Mutational analysis of a nanobody against a 2Fe-2S ferredoxin-type protein

The site on this Bacillales 2Fe-2S ferredoxin-type domain-containing protein posed a problem of mixed chemistry. Its strands presented small hydrophobic side chains among polar and acidic ones, so a binder had to cover nonpolar surface while satisfying nearby hydrogen-bonding groups. All structures and outcomes were computed, and none was confirmed by experiment.

Target sequence: MGKFNIHVQPDNRTIESKEGNSILDIASQNGVKIKVGCKGGGCGICKIQVLEGEVERGITSRSVLSLEEIEQGYALSCKAEPKSDVVITYNRK

Starting nanobody: QVQLQESGGGLVQPGGSLRLSCAASGSLSDVTLMGWYRQAPGKQREPVAISNSRGRTRYAEPVKGRFTISRDNAQNKVYLQMNSLKPEDTAVYYCWLFEREPFTSSWGQGTQVTVSS

Predicted structure:
């Protein structure tokens, strides 16, 4: 299917998704340094907040990403893939 | 070009309140997000509160329950009501917006908020 745009804050950059790549993978390939932990979604270190658009979050533990956090737009960038153009924000290292 | 003008910052005692305002002007098109970031000395700029055009709000955990974002879509204005202010809220507060067309965002110049005894 088509590519989606990812607008990343606070970097104020727009990058393009690639099929089969997580948001973390795309960010890393484009020099956006989202903090990385275990890469498997178990530690929550790669957490981002989706401000606009839709993502597929993948399978994660509720101890890492609660229902309240999901309602507030949080996702794990190491597991998440865009399903539309998205705007995300994250805390820098 | 888009211009963002903040106002309402200042010095306040702990427990006090401030209301920030921001007006967007210029060549505005599809403004879908408006909100506030802040930057304390020696720290990175961080999100505070962001609202979409339909009233959905996102808050950072440290301000949840104390700060309230609202916006006037017709006038492209956004407000931040800050209650129960704490010294750790001291920062420069930046207005921010995102336009879906042409898929870009803009920053204001910032307004200083200082919470001190």
């Amino acid at each position: 299917m088509g590519k989606f745009n990812i607008h990343v804050q606070p970097d104020n950059r727009t990058i393009e998704s690639k099929e089969g790549n997580s948001i973390l993978d795309i960010a890393s390939q484009n020099g956006v340094k989202i903090k990385v932990g275990c890469k498997g979604g178990g530690c929550g270190i790669c957490k981002i907040q989706v401000l606009e658009g839709e993502v597929e979050r993948g399978i994660t533990s509720r101890s890492v990403l609660s229902l309240e956090e999901i309602e507030q737009g949080y996702a794990l960038s190491c597991k998440a893939e865009p399903k539309s153009d998205v705007v995300i924000t994250y805390n820098r290292k | 070009q888009v211009q963002l003008q903040e106002s309402g910052g200042g010095l306040v005692q702990p427990g006090g309140s401030l209301r920030l305002s921001c007006a967007a002007s210029g060549s505005l098109s599809d403004v879908t997000l408006m909100g506030w970031y802040r930057q304390a000395p020696g720290k990175q700029r961080e999100p505070v509160a962001i609202s979409n055009s339909r009233g959905r709000t996102r808050y950072a955990e440290p301000v949840k329950g104390r700060f309230t974002i609202s916006r006037d879509n017709a006038q492209n204005k956004v407000y931040l009501q800050m209650n129960s202010l704490k010294p750790e809220d001291t920062a420069v507060y930046y207005c921010w917006l995102f336009e879906r067309e042409p898929f870009t965002s803009s920053w204001g110049q910032g307004t200083q908020v200082t919470v001190s005894s």

Residues were numbered sequentially along each chain, without an antibody scheme. Each candidate was made from and compared with the baseline, the best design up to that point. All mutations were in the nanobody.

Candidate 1. F103L replaced a CDR3 ring that lay against target N5, H7, T14 and D85. Following this mutation, the nanobody was predicted to bind more strongly, and it became the baseline. Leucine touched only H7, while binder N52 gained a hydrogen bond to target E52. The smaller side chain may have let the whole nanobody settle better.

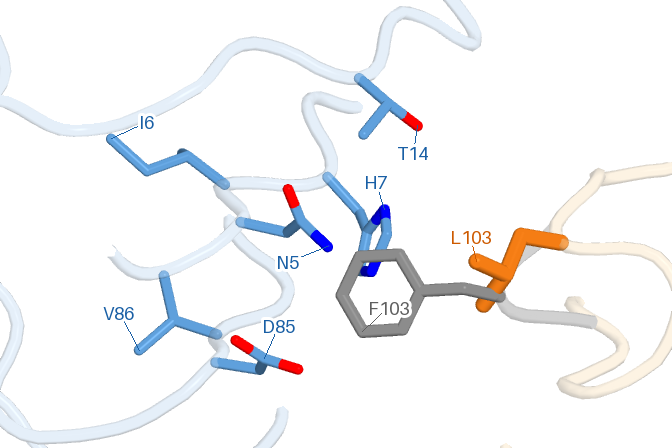
F103L beside target N5, H7, T14 and D85, with the old side chain gray, the new one orange and target residues blue. Dashes in these pictures mark polar contacts in a single prediction; the text follows the consensus of the predictions, so the two can differ.

Candidate 2. R58Y removed a CDR2 arginine that contacted target Q49, L51, Q72 and G73 and hydrogen-bonded to the backbone of V50, E71 and Q72. When it was modeled, the complex was greatly destabilized, and the baseline stood. No reliable pose emerged, suggesting that this baseline depended on arginine's backbone bonds.

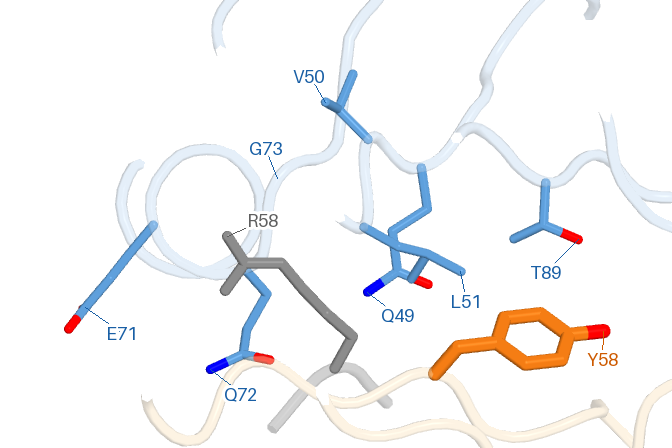
R58Y near target V50, L51, E71 and Q72.

Candidate 3. M34L altered a CDR1 residue with no consistent target contact. Predicted binding was much weaker, and the mutation was discarded. Leucine made no steady contact either, but the pose moved, separating binder Y37 from target T89 and binder I50 from target L51. Altered packing within the nanobody may have been responsible.

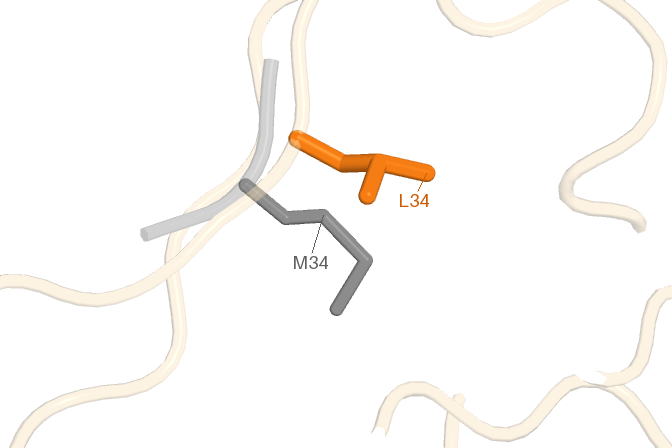
M34L, with no target residue close enough to draw.

Candidate 4. R56K, at a CDR2 position then lacking steady contact, was paired with R58Y, which removed the backbone-bonding arginine. The computed outcome for target engagement was a large loss, and neither was kept. K56 bonded to the backbone of target E71, while Y58 touched L51 and Q72 without hydrogen bonds. Loss of R58 was the likelier cause, given candidate 2.

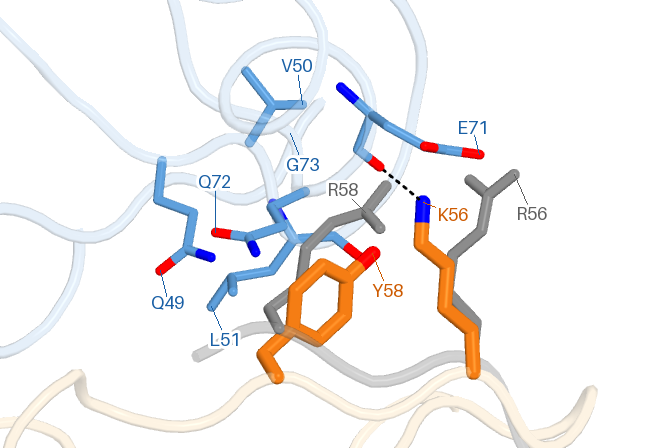
R56K and R58Y near target L51, E71 and Q72.

Candidate 5. T57A changed a CDR2 residue that grazed target Q72, and E99Q neutralized a CDR3 residue without steady contact. Following these mutations, the nanobody was predicted to bind more strongly, and both entered the baseline. Neither made new contacts, and binder R58 lost some. The contacts did not explain the gain, and neither mutation could be credited alone.

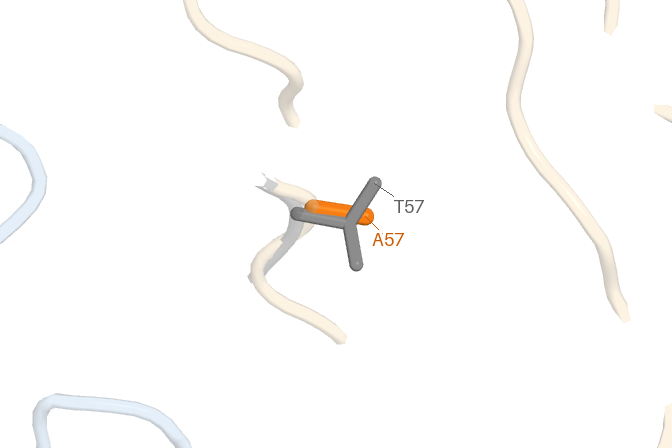
T57A, with no target residue close enough to draw.

Candidate 6. I50F enlarged a CDR2 residue resting on target L51. When it was modeled, the complex was stabilized, and the mutation was carried forward. Phenylalanine reached both L51 and T89, probably covering more nonpolar surface, although binder R58 lost contact with target L51 and E71.

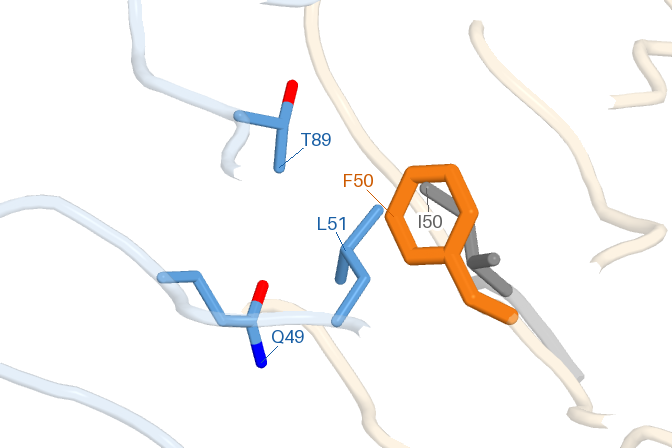
I50F near target Q49, L51 and T89.

Candidate 7. In CDR3, F98V removed a ring lying against target H7 and V87, and S105N replaced a serine hydrogen-bonded to target Q9 and N12. Predicted binding was weaker, and both were dropped. V98 touched only Q9, whereas N105 still bonded to Q9 and N12. Uncovering H7 and V87 was a plausible cause, though not isolated.

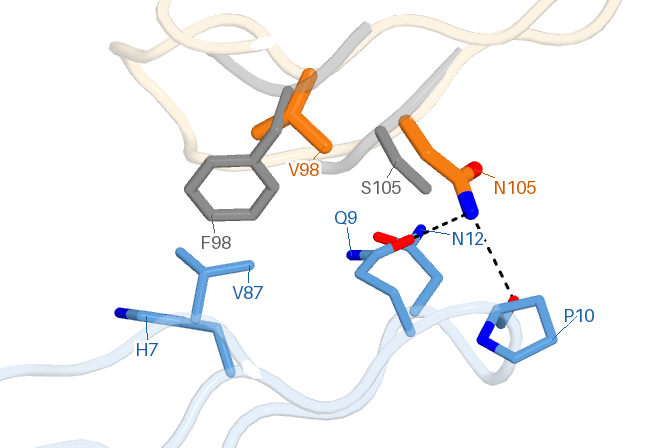
F98V and S105N near target H7, Q9, N12 and V87.

Candidate 8. W96K replaced a CDR3 tryptophan that contacted target L51 and hydrogen-bonded to Q9. The computed outcome for engagement was a loss, so tryptophan stayed. Lysine touched Q9 and bonded to N12 but left L51, and binder T104 and S105 lost bonds to N12. A flexible, charged chain probably covered this surface poorly.

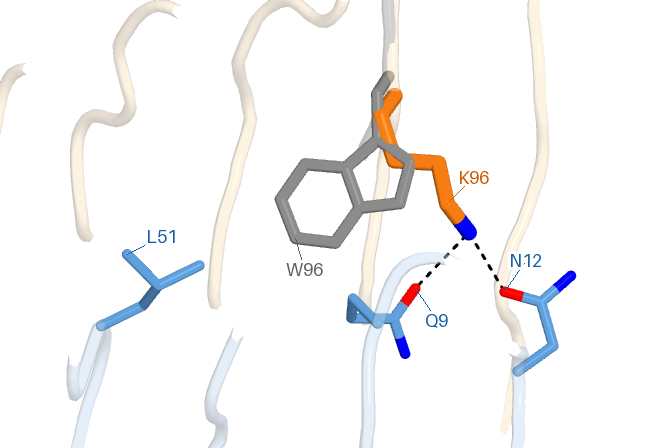
W96K near target Q9, N12 and L51.

Candidate 9. A57V enlarged the residue grazing target Q72, and R58Y replaced an arginine now bonded to the target V50 backbone and touching Q72 and G73. Following these mutations, the nanobody was predicted to bind about as strongly as before, and the baseline remained. Y58 contacted L51, Q72 and G73 and bonded to the L51 backbone, while the V57 backbone bonded to Q72. With fewer arginine bonds to replace in this baseline, tyrosine apparently sufficed.

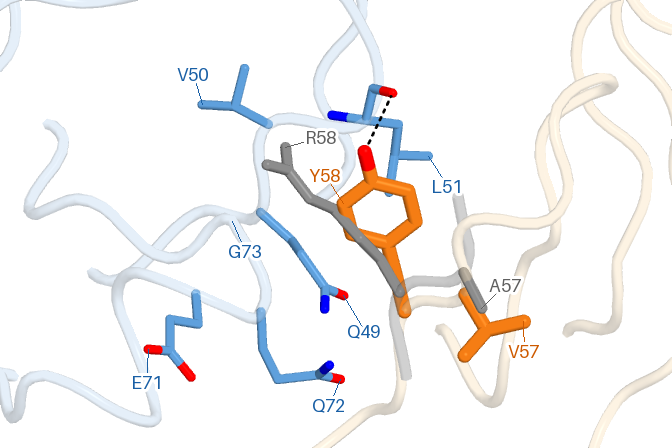
A57V and R58Y near target V50, L51, Q72 and G73.

Candidate 10. A57V was made alone, at the position bordering target Q72. When it was modeled, the complex was essentially unaffected, and alanine was retained. Valine also only brushed Q72, and binder R58 regained backbone bonds to target E71 and Q72 without evident benefit.

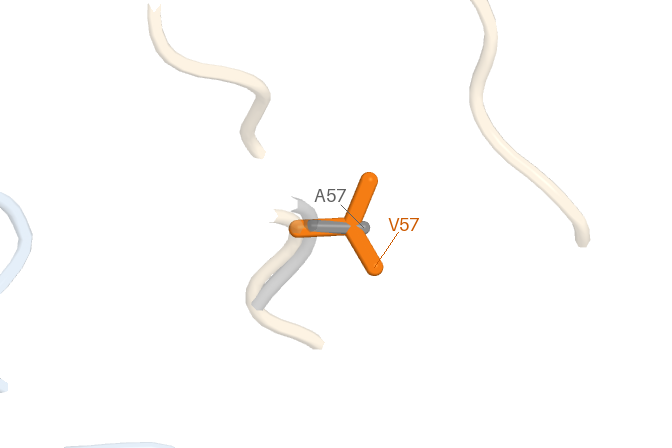
A57V, with no target residue close enough to draw.

Candidate 11. L28V shortened a CDR1 residue without steady contact, and R58Y again removed the arginine at target V50, Q72 and G73. Predicted binding was about the same, and neither was adopted. V28 stayed uninvolved, while Y58 lay against L51, Q72 and G73. Tolerance of tyrosine therefore did not require V57.

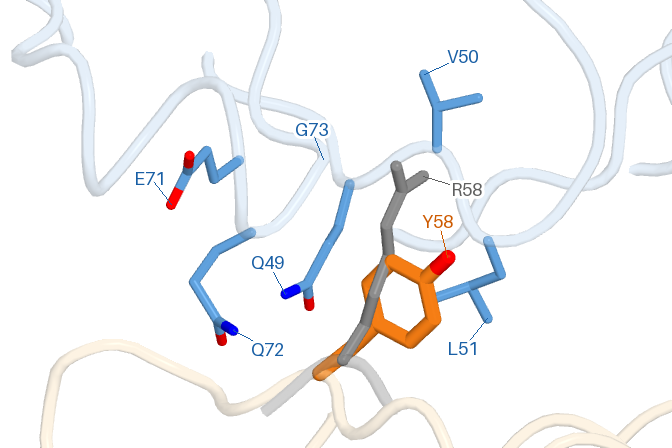
R58Y near target L51, Q72 and G73.

Candidate 12. R56K replaced an arginine that now formed a salt bridge with target E52 and bonded to the L51 backbone. The computed outcome for engagement was no appreciable change, so arginine remained. Lysine paired with target E71 instead, suggesting that either glutamate could partner a positive charge here.

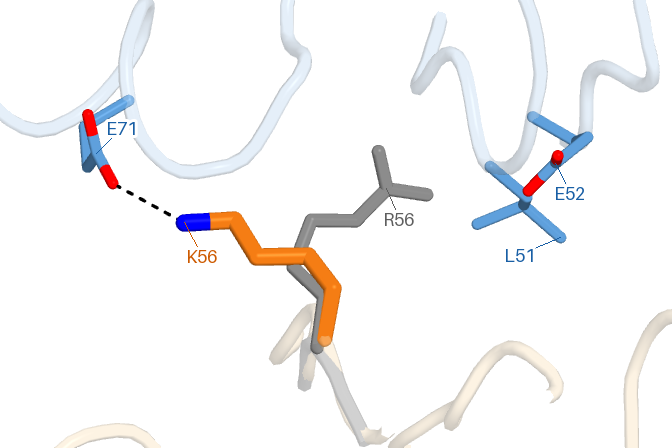
R56K near target L51, E52 and E71.

Candidate 13. F98P and L103D replaced CDR3 residues that both touched target H7, with F98 also covering V87. Following these mutations, the nanobody was predicted to bind far more weakly, and both were rejected. P98 had no steady contact, D103 only skimmed N12, and neighboring bonds to Q9 and N12 disappeared. Lost hydrophobic cover and a distorted loop may both have contributed.

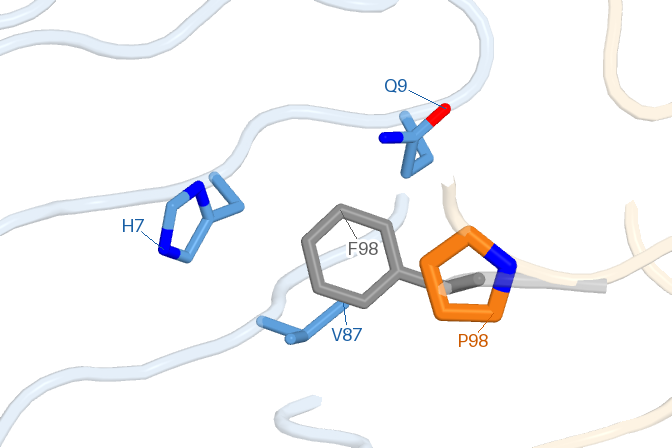
F98P near target H7, Q9 and V87.

Candidate 14. F50L removed the ring spanning target L51 and T89. When it was modeled, the complex was severely destabilized, and phenylalanine stayed. No dependable pose was found. Since isoleucine had also fared worse than phenylalanine, hydrophobicity alone seemed insufficient without the ring's reach or shape.

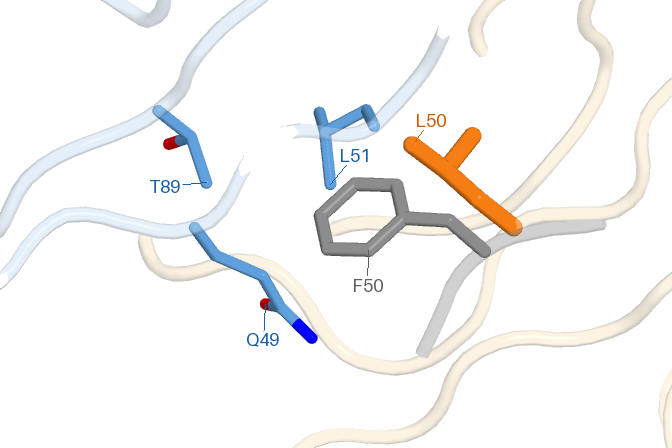
F50L near target Q49, L51 and T89.

Candidate 15. L33Y enlarged a CDR1 residue nestled against target L51 and V87. Predicted binding was much weaker, and leucine was kept. Tyrosine touched L51 and E52 and bonded to the L51 backbone, but no longer reached V87. It was probably too bulky for leucine's place.

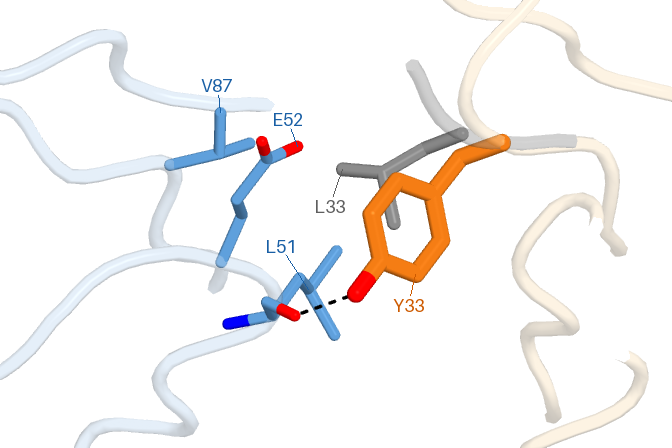
L33Y near target L51, E52 and V87.

Candidate 16. R58D reversed the charge of the residue contacting target V50, Q72 and G73. The computed outcome for engagement was a large loss, and the baseline stood. Aspartate made no steady contact. Unlike arginine or tyrosine, it was probably too short, and nearby target glutamates may have repelled it.

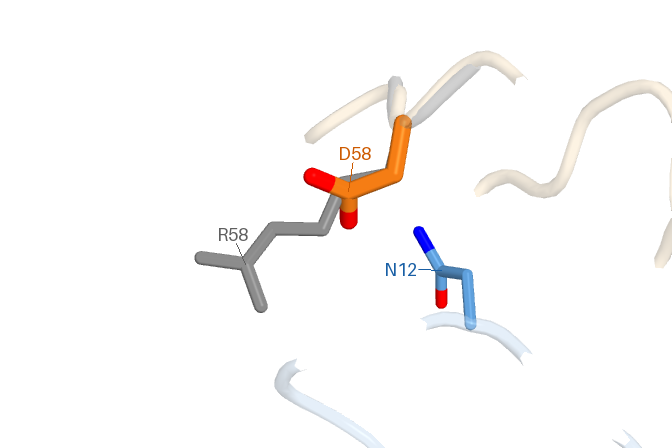
R58D with target N12, the old binder laid onto the new pose.

Candidate 17. Y59W changed a CDR2 residue whose backbone bonded to target Q49, Q72 and Y74, and S105E replaced the serine bonded to target Q9 and N12. Following these mutations, the nanobody was predicted to bind much more weakly, and neither was kept. W59 preserved its backbone bonds, but E105 merely touched N12, and binder W96 and T104 lost hydrogen bonds. This implicated S105E without isolating it.

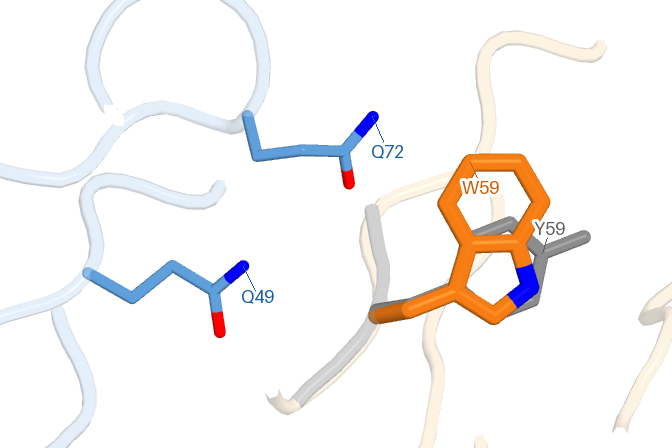
Y59W near target Q49 and Q72.

Candidate 18. R56K removed the arginine paired with target E52, and L103F replaced the leucine on target H7. When they were modeled, the complex was destabilized, and the baseline remained. K56 paired with E71 and F103 regained its broad contacts, but the bond from binder N52 to target E52 vanished. Because R56K alone had been neutral, phenylalanine was the likely cause, consistent with candidate 1.

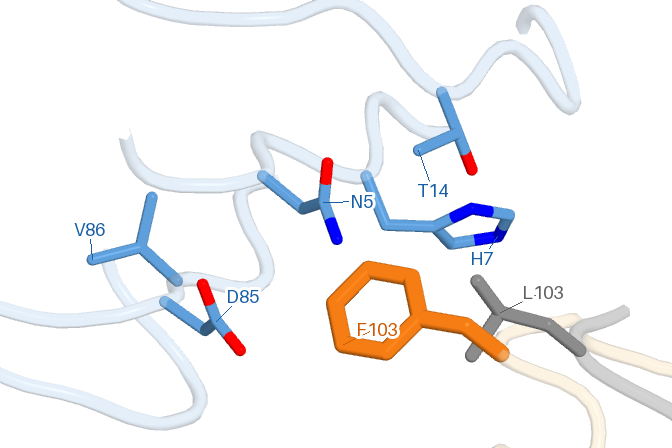
L103F near target N5, H7, T14 and D85.

The best design was candidate 6, carrying I50F, T57A, E99Q and F103L. It was predicted to bind far better than the starting nanobody, with a confidently modeled interface.

Final nanobody: QVQLQESGGGLVQPGGSLRLSCAASGSLSDVTLMGWYRQAPGKQREPVAFSNSRGRARYAEPVKGRFTISRDNAQNKVYLQMNSLKPEDTAVYYCWLFQREPLTSSWGQGTQVTVSS

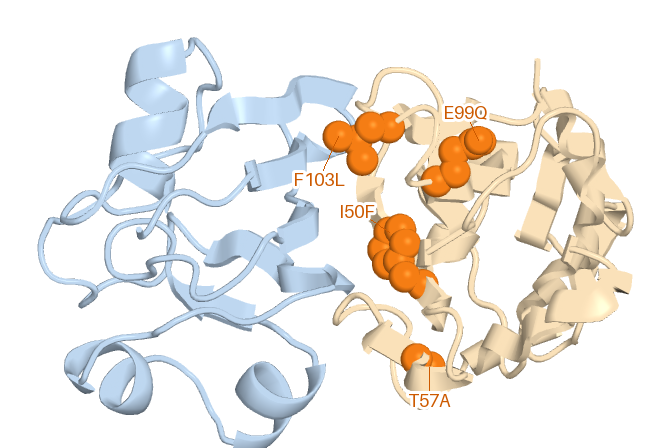
The final complex, with the target pale blue, the binder pale orange and side chains differing from the start as orange spheres.

The predictions favored hydrophobic cover of target L51, V87, T89 and H7, supplied by aromatic rings at binder positions 50, 96 and 98 and leucines at 33 and 103. Around that core, they favored small polar residues at binder 104 and 105, bonding to target Q9 and N12, and accepted either arginine or lysine at binder 56, facing target E52 or E71. Arginine was the safest choice at binder 58, where tyrosine was tolerated only in the later baseline.

They disfavored leucine at binder 34 or 50, tyrosine at 33, phenylalanine at 103, lysine at 96 and aspartate at 58. Paired mutations that removed F98 or placed an acid at 103 or 105 also fared poorly. More contacts at a single position did not reliably mean stronger predicted binding.